# Side-chain replacements in a minibinder against an MmyB-like protein

The target is the MmyB-like transcription regulator ligand binding domain-containing protein from Mycobacteriaceae.

Target sequence: MSHIATEIEAHRRESRIGTTQRHFRLDHPLCGASDVVLTPGADRVRVYVFRADQDGEITDFDVLSTVDGTTGPEDALARLGYAA

Starting binder: SLYTVELPRKDGSTVIIVVDEELYEELDDLRKEGATITVHESKLEDGSPLVMIMARKGKSYLVLVVEEAKIIPN

A model of the two together, with the target as the first chain:
């Protein structure tokens, strides 16, 4: 059975180049993080994962995980073991 | 087309970043909307450098990852 990621909608802002970040809460911590922010890369086949607080604020700008060859944040989470 | 922009780091110092036209126009739009724009120099999990641009207006924020950024030292 996979773990669960639940999207938390907060003060998200769409950009001209698309929606860039989404906040998810994890029922099982990823490297100690229970809240993460996922941001697609410019080419949209890569997703960057950042540690976040419960309000969706990035707490560490050093990347927690990079997922290549994805179709988006849900696919990236699935590859990390989380159903969204 | 490539453009240069001068943006502040969190500590108030500035850097010059080379960006494409699409990002240049996005930054311009964000500034016109009253957002404060900062640069964060960070790392991928393998230690490779990464540049991030954060735009903030009140409680709202946007993070843009600049994968092929060229930083020109001041």
């Amino acid at each position: 059975m996979s773990h669960i990621a639940t999207e938390i909608e907060a003060h998200r802002r769409e950009s001209r180049i698309g929606t860039t970040q989404r906040h998810f809460r994890l029922d099982h911590p990823l490297c100690g993080a229970s809240d993460v922010v996922l941001t697609p890369g410019a080419d949209r086949v890569r997703v960057y994962v950042f540690r976040a607080d419960q309000d969706g604020e990035i707490t560490d700008f050093d990347v927690l995980s990079t997922v290549d060859g994805t179709t988006g944040p849900e696919d990236a989470l699935a590859r990390l073991g989380y159903a969204a | 087309s490539l453009y240069t922009v001068e943006l502040p780091r969190k500590d108030g110092s500035t850097v010059i970043i080379v960006v494409d036209e699409e990002l240049y126009e996005e930054l311009d739009d964000l500034r016109k909307e009253g957002a404060t724009i900062t640069v964060h120099e960070s790392k991928l999990e393998d230690g490779s450098p990464l540049v991030m641009i954060m735009a903030r207006k009140g409680k709202s924020y946007l993070v843009l990852v600049v994968e092929e950024a060229k930083i020109i030292p001041n």

All structures and binding outcomes here are computed predictions; none has been measured.

## Mutant 1: arginine in place of Asp29, proline in place of Val65

What follows from reversing a charge in the binder's first helix and putting a ring in its fifth strand?

Result: Predicted affinity rises, and this becomes the working design. Pro65 keeps valine's contact with target Tyr48, adds target Thr39 and forms a backbone hydrogen bond with target Ala42. Arg29 trades a salt bridge with target Arg16 for packing against that like charge. Proline looks the likelier contributor, but neither replacement is tested alone.

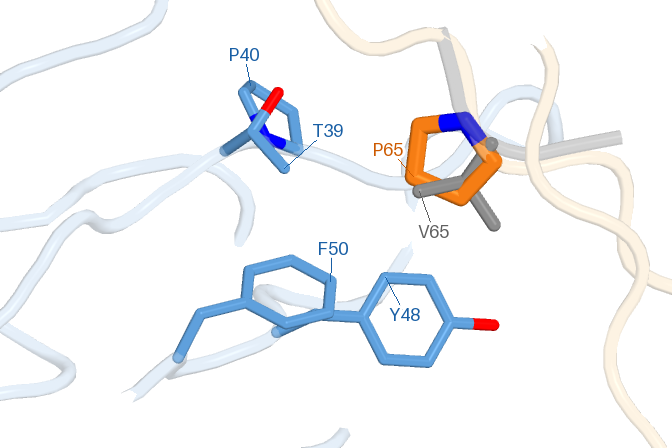
Proline (orange) in place of binder Val65 (gray), with target Thr39, Tyr48 and Phe50 (blue). Dashes in these pictures mark polar contacts in a single prediction; some don't hold up in repeat predictions, and the text doesn't count them.

## Mutant 2: lysine in place of Leu62

How does the binder's fifth strand respond to a positive charge?

Result: Predicted affinity falls sharply. Leucine lies against target Arg13 and Ser15, whereas lysine forms a salt bridge with target Glu14. Binder Glu26 and Ser60 both lose hydrogen bonds, so the new charge pair apparently cannot repay the disruption.

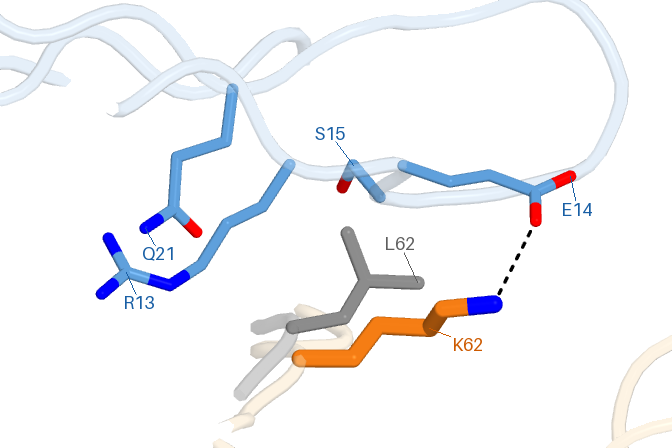
Lysine in place of binder Leu62, with target Arg13, Glu14 and Ser15.

## Mutant 3: aspartate in place of Lys43, alanine in place of Leu62

What if a charge flips in the binder's third strand while position 62 shrinks?

Result: There is a steep fall in predicted affinity. No reliable bound arrangement emerges, so the new contacts are unknown. Lys43 hydrogen-bonds through its backbone to target Asp62 and Val63; aspartate might repel the former, while alanine offers less packing surface than leucine.

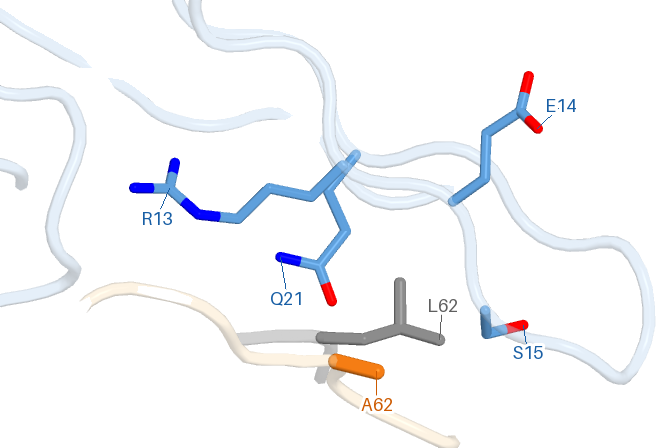
Alanine in place of binder Leu62, with target Arg13, Ser15 and Gln21.

## Mutant 4: tyrosine in place of Leu44, alanine in place of Ser60

What comes of adding an aromatic ring to the binder's third strand and removing a hydroxyl from its fifth?

Result: Predicted affinity rises, and both replacements are kept. Leu44 touches target Tyr48 and Val63; tyrosine both packs against target Tyr48 and hydrogen-bonds to it, a plausible advantage. Ala60 exchanges serine's hydrogen bond to target Arg13 for contact with target Ile17. Binder Arg29 gains hydrogen bonds to the target backbone at Arg16 and Ile17.

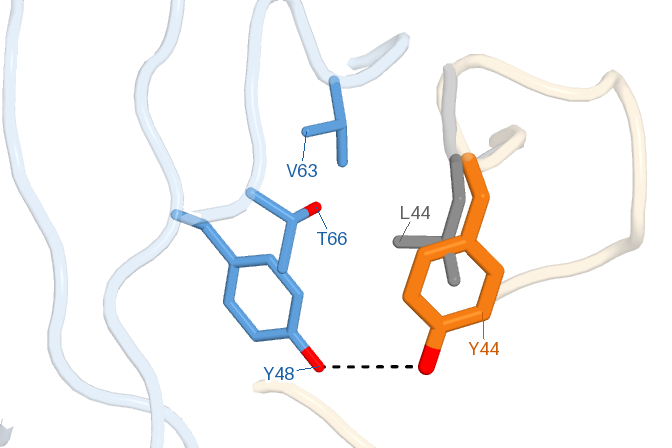
Tyrosine in place of binder Leu44, with target Tyr48, Val63 and Thr66.

## Mutant 5: histidine in place of Pro65

How does a different ring fare at binder position 65?

Result: Predicted affinity falls a long way. Proline rests against target Thr39 and Tyr48, while the histidine mutant cannot be placed with confidence. Its larger, polar ring may not fit there.

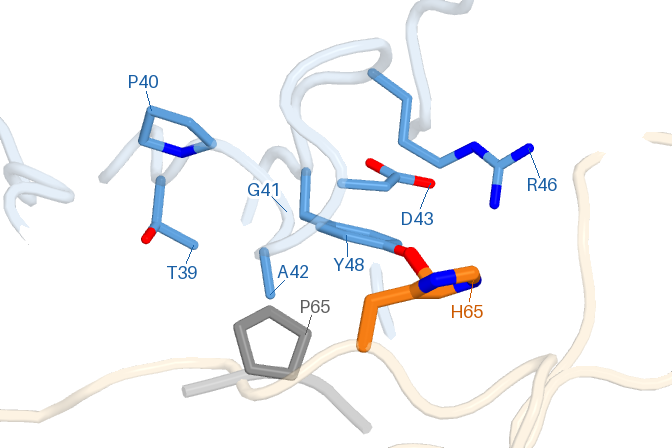
Histidine in place of binder Pro65, with target Thr39, Ala42 and Tyr48.

## Mutant 6: leucine in place of Tyr44, serine in place of Tyr61

What happens when the binder's third and fifth strands each exchange a tyrosine?

Result: Predicted affinity falls. Leu44 lacks the hydrogen bond to target Tyr48. Tyr61 packs against target Gln21, Glu57 and Ile58 and bonds to the backbone of target Gly56. Serine makes hydrogen bonds to the first two but loses the packing, and the binder shifts. Either replacement could be responsible.

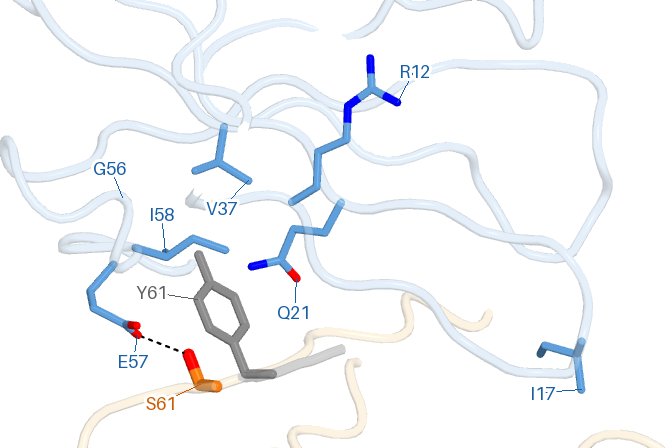
Serine in place of binder Tyr61, with target Gln21, Gly56, Glu57 and Ile58.

## Mutant 7: asparagine in place of Leu23, serine in place of Tyr61

How does that serine combine with a polar replacement in the binder's first helix?

Result: The fall in predicted affinity is large. The binder's placement becomes uncertain. Leu23 has no consistent target contact, so asparagine may disturb the binder's own fold, compounding the loss of the Tyr61 ring.

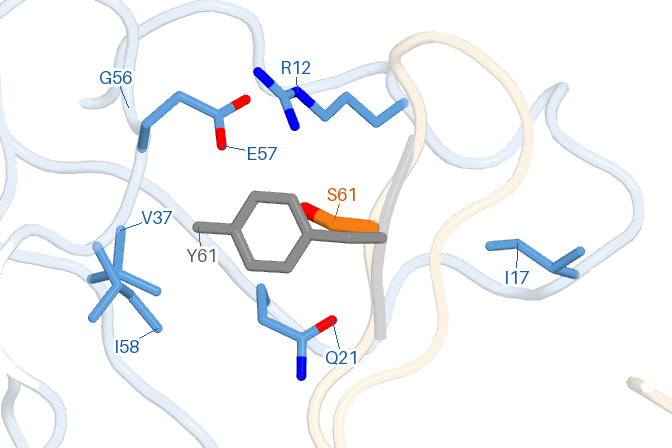
Serine in place of binder Tyr61, overlaid on the working design's pose, with target Gln21 and Glu57.

## Mutant 8: valine in place of Ser42, leucine in place of Tyr44

What if the binder's third strand becomes more hydrophobic?

Result: Predicted affinity falls steeply. Ser42 touches target Phe61 and hydrogen-bonds to its backbone, whereas valine only grazes that loop. Leu44 again packs against target Tyr48 without bonding to it. Both lost hydroxyls may matter.

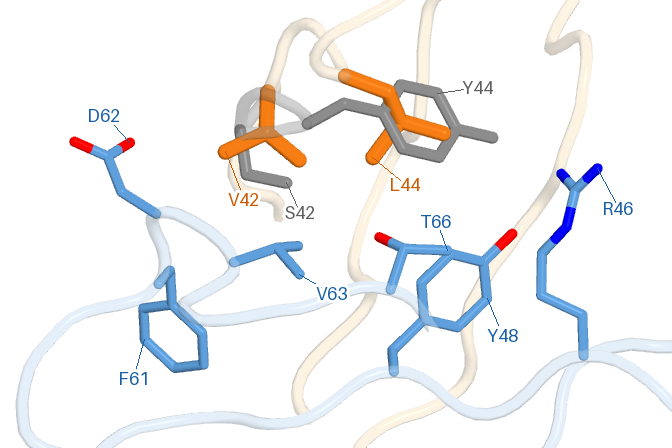
Valine and leucine in place of binder Ser42 and Tyr44, with target Tyr48, Phe61 and Asp62.

## Mutant 9: alanine in place of Leu62, isoleucine in place of Val63

What does moving bulk between neighbours in the binder's fifth strand do?

Result: It brings a large fall in predicted affinity. Leu62 contacts target Thr20 in the working design, while alanine scarcely reaches the target. Ile63 keeps its hold on target Gln21 but trades target Thr39 for Ile58 and Phe61. Losing leucine is a plausible cause, consistent with mutants 2 and 3.

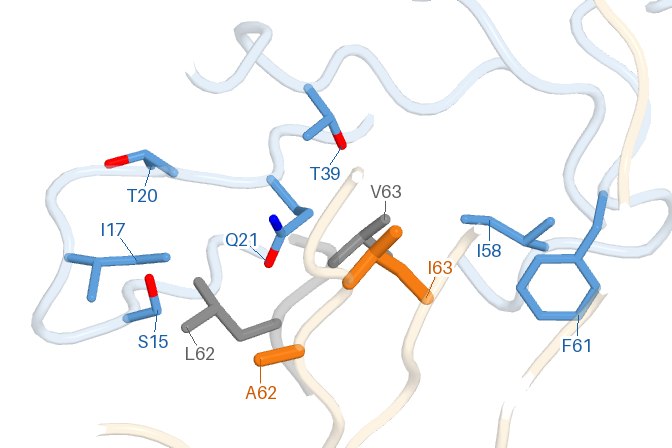
Alanine and isoleucine in place of binder Leu62 and Val63, with target Thr20, Gln21 and Thr39.

## Mutant 10: asparagine in place of Leu62, threonine in place of Pro65

How do small polar side chains fare along the same binder strand?

Result: Predicted affinity falls markedly. The binder repositions, with Asn62 leaving target Thr20 to touch target Arg13 and hydrogen-bond to Glu57. Thr65 meets target Arg16 instead of Thr39 and Tyr48. The nonpolar originals probably help seat this strand.

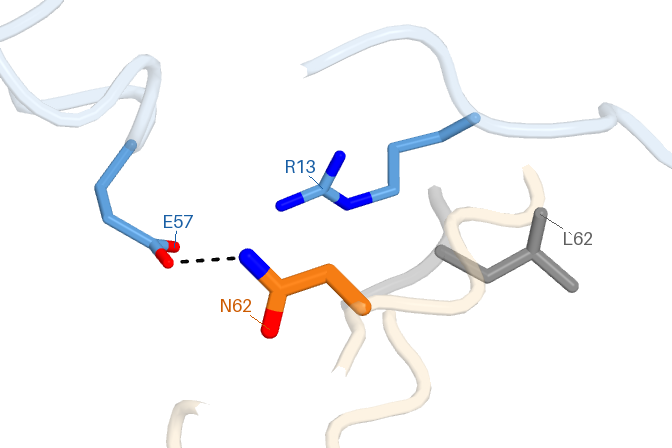
Asparagine in place of binder Leu62, with the earlier binder overlaid on the new pose beside target Arg13 and Glu57.

## Mutant 11: alanine in place of both Glu33 and Tyr61

What follows from trimming side chains in the binder's first helix and fifth strand?

Result: A sharp fall in predicted affinity follows. Glu33 only brushes target Arg16 and Ile17, so it has little contact to lose. Ala61 offers just a backbone hydrogen bond to target Gln21, and the binder shifts. The missing ring seems the likelier cause.

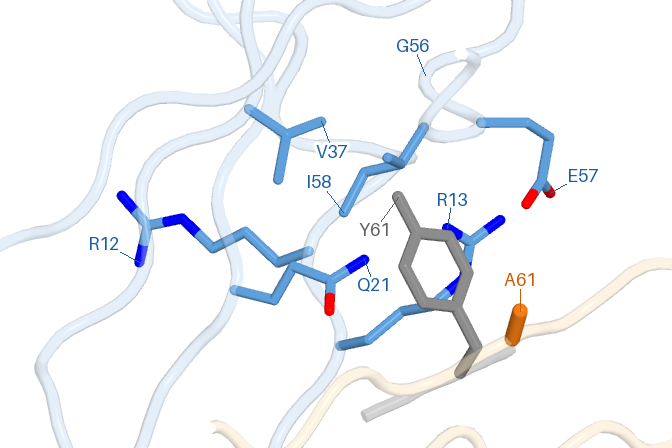
Alanine in place of binder Tyr61, with target Gln21, Glu57 and Ile58.

## Mutant 12: methionine in place of His40, leucine in place of Tyr61

What if nonpolar chains replace rings in the binder's third and fifth strands?

Result: Predicted affinity falls. Met40 preserves histidine's contact with target Phe61. The binder moves, and Leu61 also settles against that phenylalanine, giving up tyrosine's contacts with target Gly56, Glu57 and Ile58. Hydrophobicity alone appears insufficient here.

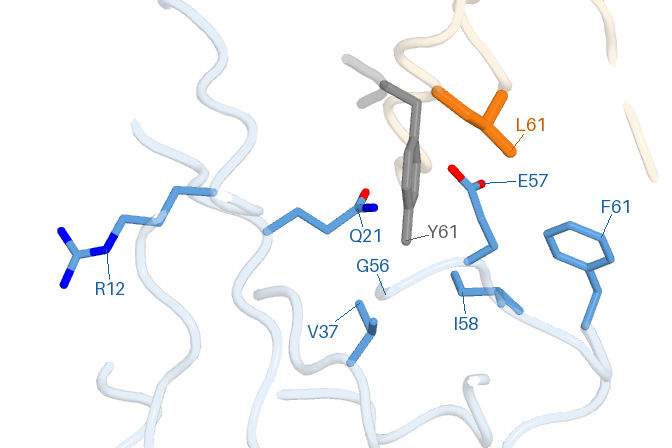
Leucine in place of binder Tyr61, with target Gln21, Ile58 and Phe61.

## Mutant 13: serine in place of Glu33, isoleucine in place of Tyr61

How does a beta-branched residue at binder position 61 combine with a shorter helix side chain?

Result: Predicted affinity falls heavily. Ser33 makes no lasting target contact, and in the shifted complex Ile61 has only a backbone hydrogen bond to target Gln21. Isoleucine lacks tyrosine's flat ring and hydroxyl, which may explain the loss.

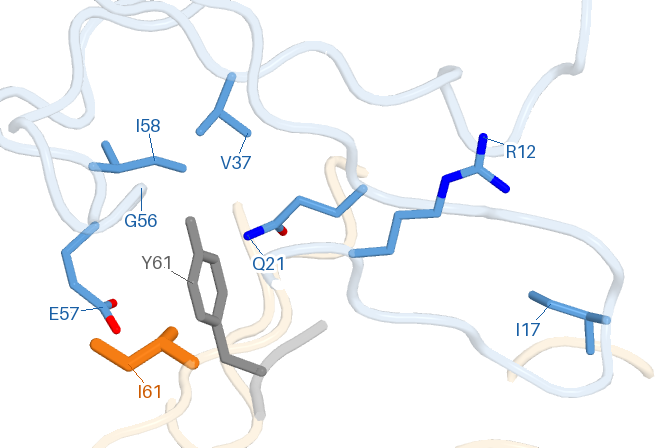
Isoleucine in place of binder Tyr61, with target Gln21, Gly56 and Glu57.

## Mutant 14: isoleucine in place of both Met52 and Leu64

What comes of reshaping nonpolar side chains in the binder's fourth and fifth strands?

Result: Predicted affinity rises, and both enter the working design. Ile52 retains methionine's contacts with target Phe50 and Phe61 but not Tyr48. Ile64 reaches target Ile17, whereas leucine has no stable partner. Binder Ser42 also gains hydrogen bonds to target Asp62. The pair may seat the binder's sheet more snugly, though their shares cannot be separated.

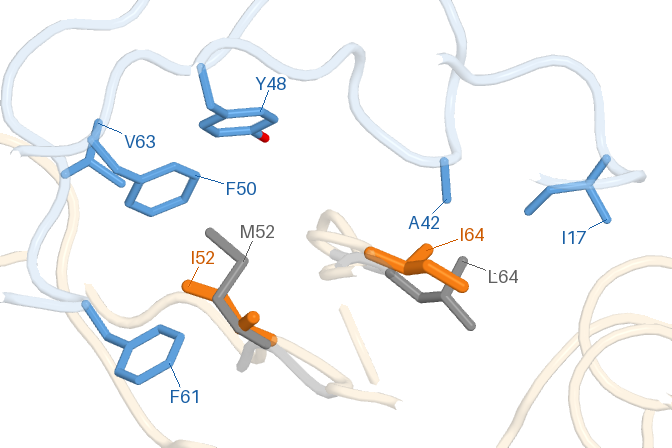
Isoleucine in place of binder Met52 and Leu64, with target Ile17, Phe50 and Phe61.

## Mutant 15: tyrosine in place of both Glu22 and Pro65

What do added aromatic rings do in the binder's first helix and fifth strand?

Result: Predicted affinity falls sharply. Tyr22 still touches target Ile17 but loses glutamate's salt bridge to target Arg44. Pro65 nestles among target Thr39, Gly41, Tyr48 and Phe50, while Tyr65 contacts only target Ile17. Like histidine, it may be too large for proline's site.

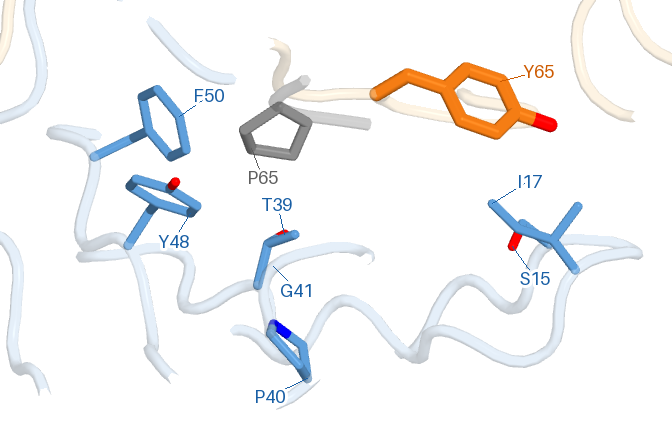
Tyrosine in place of binder Pro65, with target Ile17, Thr39 and Tyr48.

## Mutant 16: serine in place of Ala60

What happens when the original hydroxyl returns to the binder's fifth strand?

Result: Predicted affinity rises, and serine is kept. Alanine touches target Arg13, whereas serine lies against target Ser15 and Arg16 and hydrogen-bonds to the latter's backbone, probably anchoring that loop. This hints that Tyr44 drives the gain in mutant 4, although the surroundings now differ.

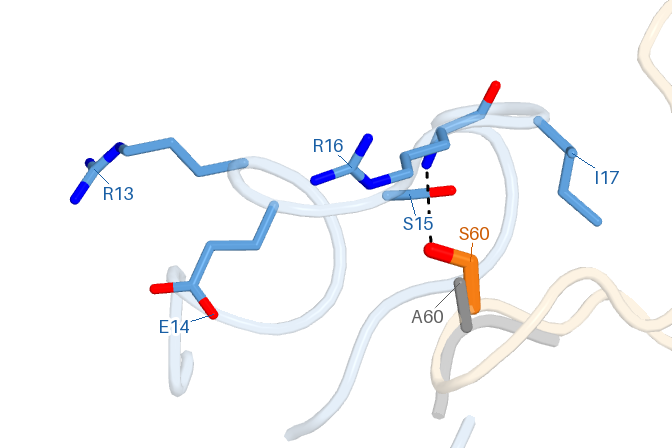
Serine in place of binder Ala60, with target Arg13, Ser15 and Arg16.

## The final design

Mutant 16 is the best overall, with predicted affinity far above the starting binder's. It carries the replacements Arg29, Tyr44, Ile52, Ile64 and Pro65.

Final sequence: SLYTVELPRKDGSTVIIVVDEELYEELDRLRKEGATITVHESKYEDGSPLVIIMARKGKSYLVIPVEEAKIIPN

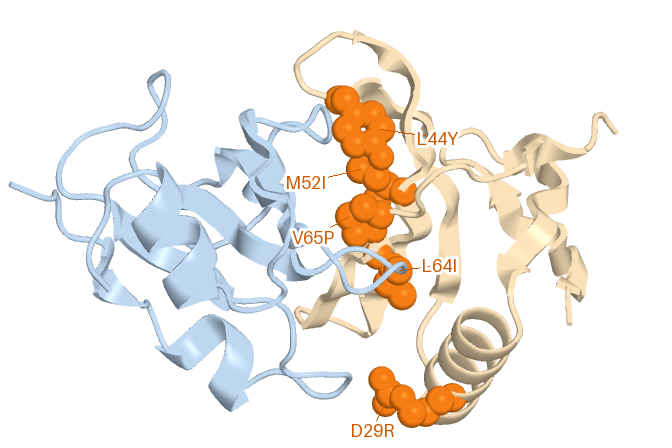
The final complex, with the target pale blue, the binder pale orange and side chains that differ from the start as orange spheres.

## What this target wants from a binder

The predictions favor an interface carried largely by the binder's strands. In the fifth, they favor a small hydrogen-bonding serine at 60, tyrosine at 61 against target Gly56 to Ile58, nonpolar residues at 62 to 64, and compact proline at 65 beside target Thr39 and Tyr48.

In the third strand, they favor hydroxyls at 42 and 44 for bonding to target Phe61, Asp62 and Tyr48, with binder Lys43 opposite that aspartate. In the fourth, hydrophobic Ile52 suits target Phe50 and Phe61.

They argue against charged, polar or tiny residues at binder position 62, bulky or polar ones at 65, and non-aromatic ones at 61, although position 61 is only ever changed alongside another.